A tyrosine on one helix of the target, an FkbM family methyltransferase from Alphaproteobacteria, marks the edge of the site examined here. Beside it runs a stretch of isoleucine, valine and leucine side chains, with acidic and basic residues around the margins. The ligand is a helical minibinder of 72 residues. All structures are predictions, and every verdict on whether a mutation strengthens, weakens or maintains binding comes from computation, not measurement.

Target sequence: MTQLVAAIMSRCDTQKPVIIDVGANVGLFTKAFVAASNKPKLVLAIEPSNYVYSILEIVTSNLSAVRCRKLALSHQDAEVQLKTPVKKSGSLRVGLSHIGGGDSAHAFIETVTARRLDDVLSDEAITNVDIVKIDVEGAEQFVLDGAPNLLHQMRPIWFIELVQGRADNFAGSAADIFAQFIGAGYDAYVLTDSYGWDQVSAIGEATDYLFVPSKA

Starting binder: MRFFREFTELFIRFFHKFQQKLGGGGSHREYFKRLFDKYLDILDEDTDFEEFEEEAEERFERYLERLRRRRR

The binder meets the site with its first two helices. Each candidate is compared with the parent, meaning the best design so far, which is initially the starting binder. Mutated residues always belong to the binder.

The first candidate changes Asp41 to Glu, at a second-helix position with no stable contact to the target. Computed binding holds steady. The longer acid finds no partner either, and small gains elsewhere, including a hydrogen bond from binder Lys33 to target Ser61, do not displace the parent.

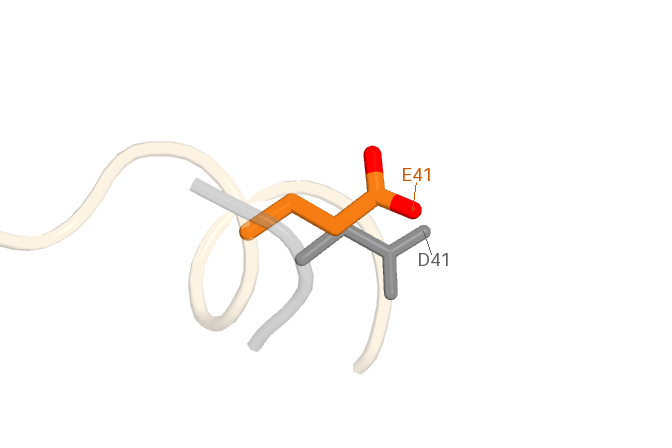
Asp41 to Glu, with no target residue near enough to draw; close-ups show the old side chain in gray, the new in orange and target residues in blue. Throughout, dashed lines are the polar contacts of just the one model drawn; the text follows the consensus of the predictions, so the two can differ.

The next combines Glu9 to Met with Phe36 to Leu. Glu9, in the first helix, grazes target Arg93, Val94 and Gly95, while Phe36, in the second, rests against target Val26, Lys31 and Val59. Computed binding goes down, and the complex cannot be modelled reliably. Leucine may fill the ring's space poorly, although the two mutations cannot be separated.

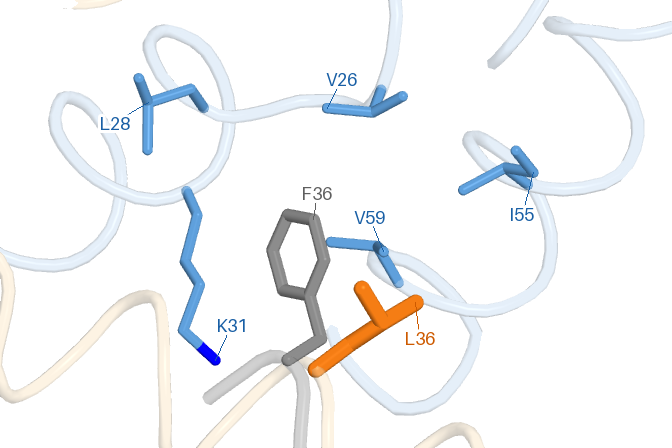
Phe36 to Leu beside target Val26, Lys31 and Val59.

Arg2 to Tyr alters a residue near the binder's amino terminus that makes no lasting contact. Affinity is expected to stay much the same. Tyrosine also fails to engage the target, so neither charge nor ring seems useful here.

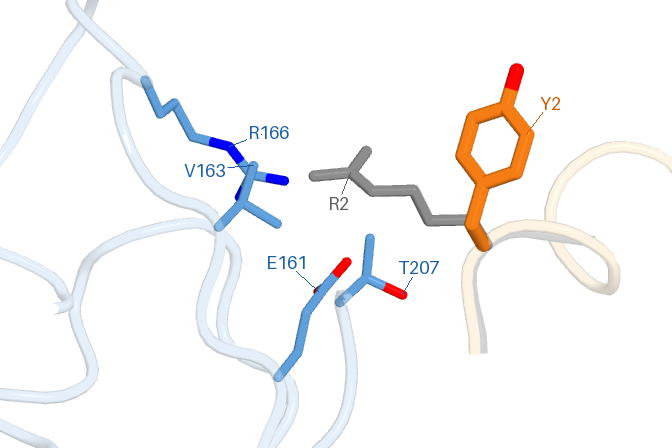
Arg2 to Tyr near target Glu161, Val163, Arg166 and Thr207.

His16 to Tyr comes with Phe32 to Arg. The histidine lies against target Tyr51 and hydrogen-bonds to its backbone, and the phenylalanine covers target Ile55. Together the mutations are expected to reduce affinity. No dependable binding geometry emerges. Placing a charge against an isoleucine is a plausible cost, but the tyrosine may contribute too.

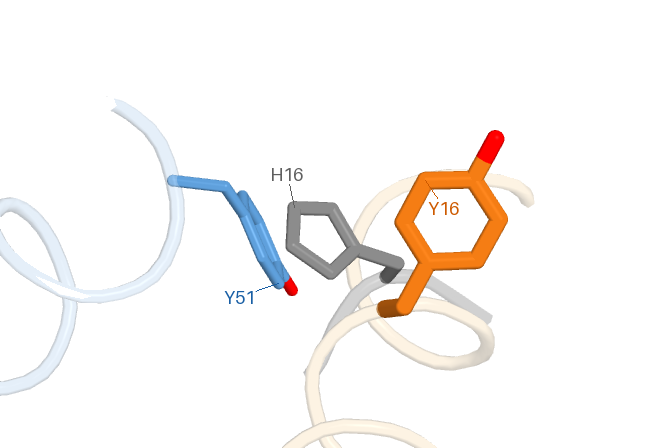
His16 to Tyr beside target Tyr51.

Another candidate pairs Arg13 to Gln with Phe15 to Gln, both in the first helix. Arg13 sits near the like charge of target Lys87, and Phe15 contacts target Ile55 and Ile58. Computed binding goes down, leaving the binder's placement uncertain. Removing a repulsion should do little harm, so suspicion falls on the polar amide that replaces a ring over two isoleucines.

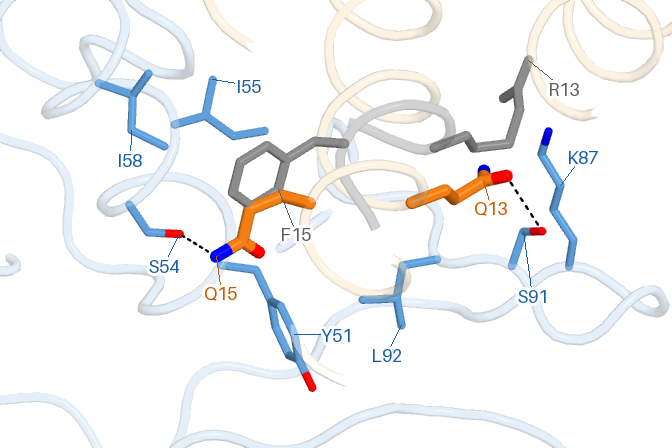
Phe15 to Gln and Arg13 to Gln, with target Tyr51, Ile55, Ile58 and Lys87.

Glu9 to Tyr puts a ring where the acid skims the target loop from Arg93 to Gly95. There is no appreciable change in computed binding. The tyrosine does lean on target Arg93, and binder His16 gains a hydrogen bond to target Tyr51, but these peripheral contacts apparently add little.

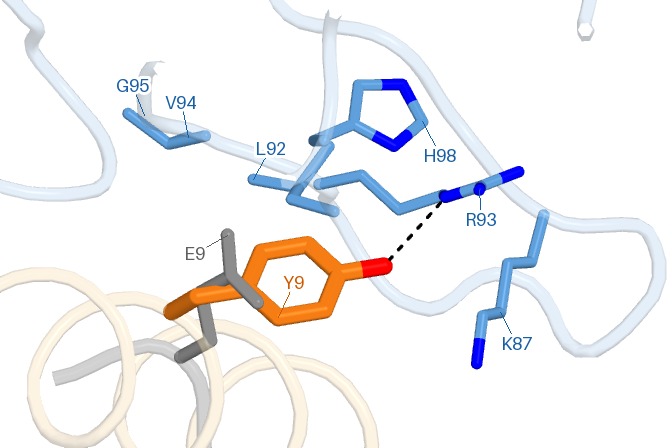
Glu9 to Tyr beside target Arg93, Val94 and Gly95.

Phe15 to Ile exchanges the ring on target Ile55 and Ile58 for a branched aliphatic group. This mutation alone is expected to reduce affinity, and it yields no trustworthy model of the complex. Hydrophobicity seems insufficient here; the reach and flat face of phenylalanine probably matter as well.

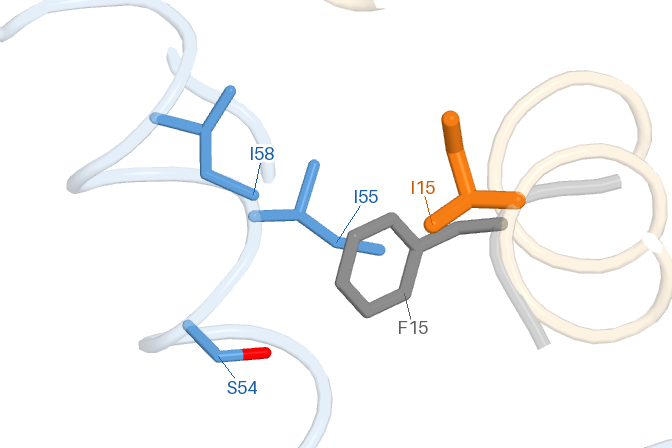
Phe15 to Ile beside target Ser54, Ile55 and Ile58.

Two charges are reversed by Glu9 to Lys and Lys33 to Glu. Glu9 only brushes the target's Arg93 loop, and Lys33, in the second helix, lightly touches target Ile58, Val59, Ser61 and Asn62. Computed binding is about level with the parent's. The predicted placement is unreliable, however, so this is weak evidence that either charge is dispensable.

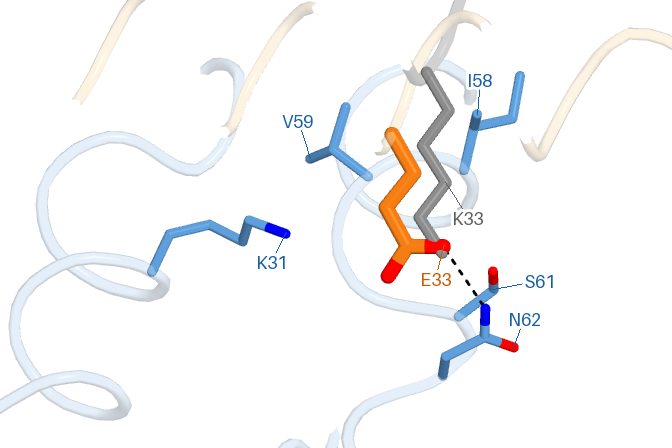
Lys33 to Glu near target Ile58, Val59, Ser61 and Asn62.

Lys33 to Leu, made alone, removes the charge from that same glancing contact. The mutation is expected to leave affinity unchanged. Leucine settles against target Ile58 and Val59, suggesting that extra nonpolar contact at this edge earns little.

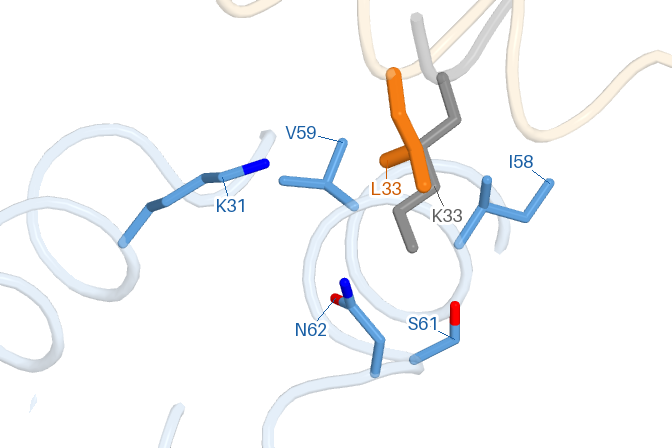
Lys33 to Leu near target Ile58, Val59, Ser61 and Asn62.

Arg2 to Ser and Arg13 to Ala shorten two basic residues, the first without a partner and the second close to target Lys87. Computed binding scarcely moves. Neither small residue holds a contact, and relieving the apparent repulsion brings no evident benefit. That Arg13 can be spared also points toward Phe15 as the cause of the loss with paired glutamines.

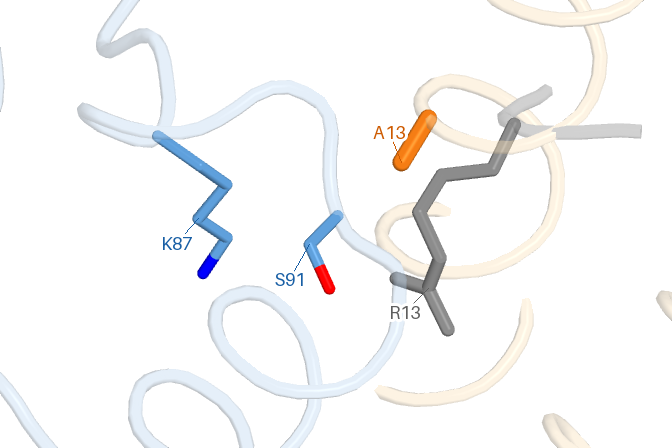
Arg13 to Ala near target Lys87 and Ser91.

Glu9 to Ala trims the side chain that skirts target Arg93, Val94 and Gly95. Once more, predicted affinity is preserved. Alanine just reaches target Val94, and binder Arg5 no longer lies close to target Arg166. Since position 9 accepts both small and large residues, Phe36 to Leu becomes the likelier cause of the earlier decline with Met9.

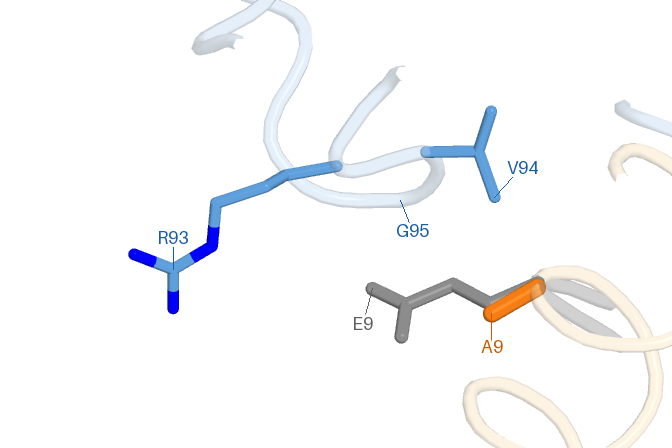
Glu9 to Ala beside target Arg93, Val94 and Gly95.

His16 to Ser is joined by Phe36 to Lys, replacing the rings that meet target Tyr51 and target Val26, Lys31 and Val59, respectively. The pair is expected to reduce affinity, and no convincing complex is predicted. A lysine between valines and next to another lysine looks unfavorable, though the serine's share is unknown.

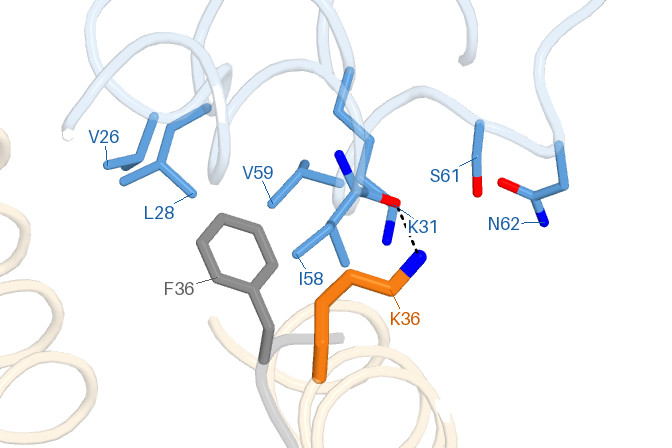
Phe36 to Lys among target Val26, Lys31 and Val59.

Arg2 to Ser, now on its own, shortens an arginine that has no regular partner. Computed binding stays where it was. Serine makes no stable contact, consistent with a position outside the interface, and binder Ile12 slips off target Val52 at no apparent cost.

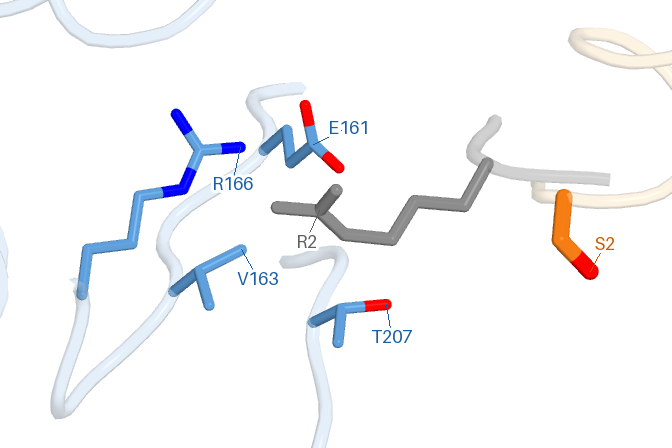
Arg2 to Ser near target Glu161, Val163, Arg166 and Thr207.

Phe11 to Val is made with Asp44 to Glu. Phe11, in the first helix, hardly reaches target Ile55, and Asp44 lies in a loop without a target partner. Computed binding goes up, and this candidate becomes the parent. Val11 nestles against target Val26 and Ile55, whereas Glu44 remains unengaged. The compact valine may fit between the surfaces better than the ring does, but neither mutation is tested alone.

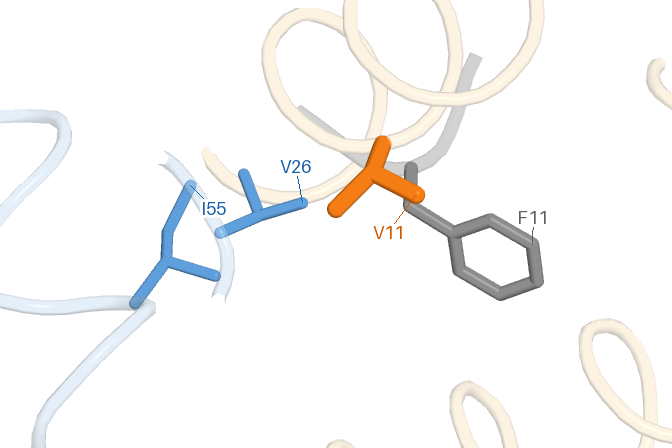
Phe11 to Val beside target Val26 and Ile55.

On this parent, His16 to Asp accompanies Leu40 to Met. His16 rests on and hydrogen-bonds to target Tyr51, while Leu40, in the second helix, touches target Leu28. The combination is expected to enhance affinity, and both mutations are carried forward. Asp16 keeps both kinds of contact with the tyrosine and adds a hydrogen bond through its own backbone. Met40 spreads across target Leu28, Lys31 and Ala32, perhaps because a flexible, unbranched chain follows that surface more easily. Either could explain the gain. Elsewhere, binder Phe4 picks up target Phe29, while binder Val11, Ile12 and Phe15 lose touch with target Ile55, Tyr51 and Ser54, respectively.

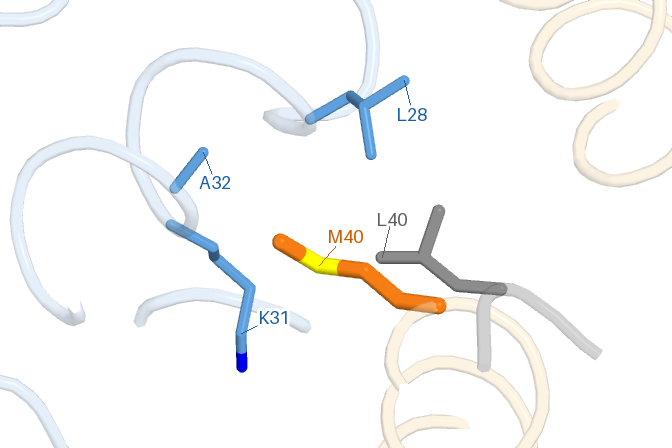
Leu40 to Met beside target Leu28, Lys31 and Ala32.

Phe15 to His changes the ring that now spans target Tyr51, Ile55 and Ile58. Computed binding goes down sharply, and the model loses any well-defined arrangement. Histidine is aromatic but smaller and more polar. Taken with the glutamine and isoleucine results, this suggests that the patch needs a group that is large, flat and nonpolar all at once.

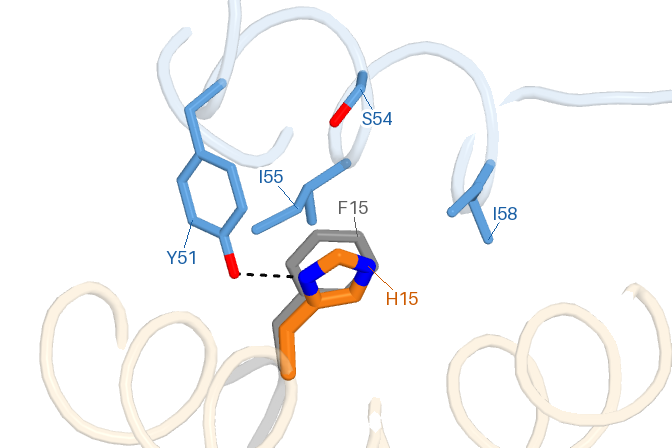
Phe15 to His beside target Tyr51, Ile55 and Ile58.

Asp16 to Lys reverses the charge of a residue that lies against target Tyr51 and hydrogen-bonds to it through both side chain and backbone. The swap is expected to enhance affinity, so Lys16 passes into the parent. Only the backbone bond survives, while binder Ile12 regains its contact with the tyrosine. Side-chain bonding at position 16 therefore seems optional, although the contacts do not fully explain the improvement.

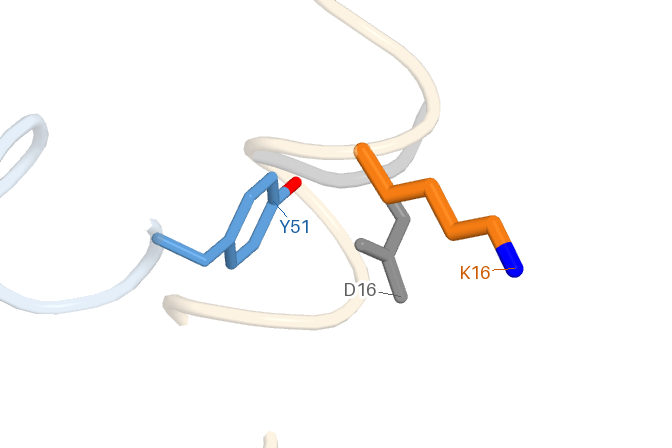
Asp16 to Lys beside target Tyr51.

Thr8 to Asn affects a first-helix residue that sits against target Val26. Computed binding goes up, and the mutation is kept. Asparagine contacts both Asn25 and Val26 of the target, and its amide may suit this partly polar loop better than branched threonine does. Binder Met1 also gains target Leu191, while binder Lys33 leaves target Ile58.

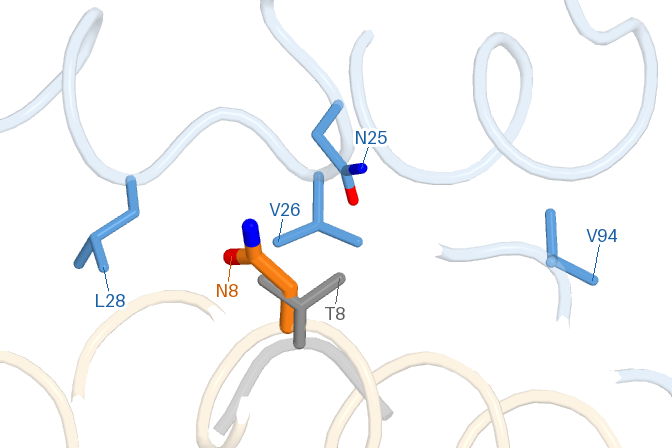
Thr8 to Asn beside target Asn25, Val26, Leu28 and Val94.

This last candidate is the best overall, carrying Thr8 to Asn, Phe11 to Val, His16 to Lys, Leu40 to Met and Asp44 to Glu. Its computed binding is far above that of the starting binder, and its interface is predicted with confidence.

Final binder: MRFFREFNELVIRFFKKFQQKLGGGGSHREYFKRLFDKYMDILEEDTDFEEFEEEAEERFERYLERLRRRRR

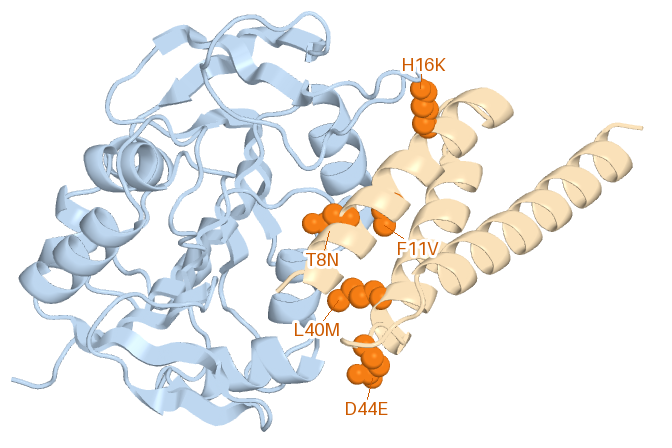
The whole final complex, with the target pale blue, the binder pale orange and side chains that differ from the start as orange spheres.

For this target, the predictions favor a nonpolar core anchored by phenylalanines. The clearest requirement is binder Phe15, over target Tyr51, Ile55 and Ile58. Binder Phe32, on target Ile55 and Val59, and Phe36, on target Val26, Lys31 and Val59, also appear worth keeping, although they are changed only in pairs. Around them, the favored binder has a compact valine at position 11 and an asparagine at position 8, both against target Val26, and a flexible methionine at position 40 beside target Leu28. At position 16, lysine is preferred to aspartate, with the backbone supplying the hydrogen bond to target Tyr51.

Other binder contacts are modelled but never varied: Ile12 meets target Val26, Tyr51 and Val94, Phe4 and Phe7 cover target Phe29 and Leu28, Arg5 forms salt bridges with target Asp135, Glu137 and Glu161, and Asp37 pairs with target Lys31. The substitutions at binder positions 2, 9, 13, 33 and 41 offer no predicted gain. What the predictions argue against most is shrinking the central phenylalanines or putting polar or charged groups in their place.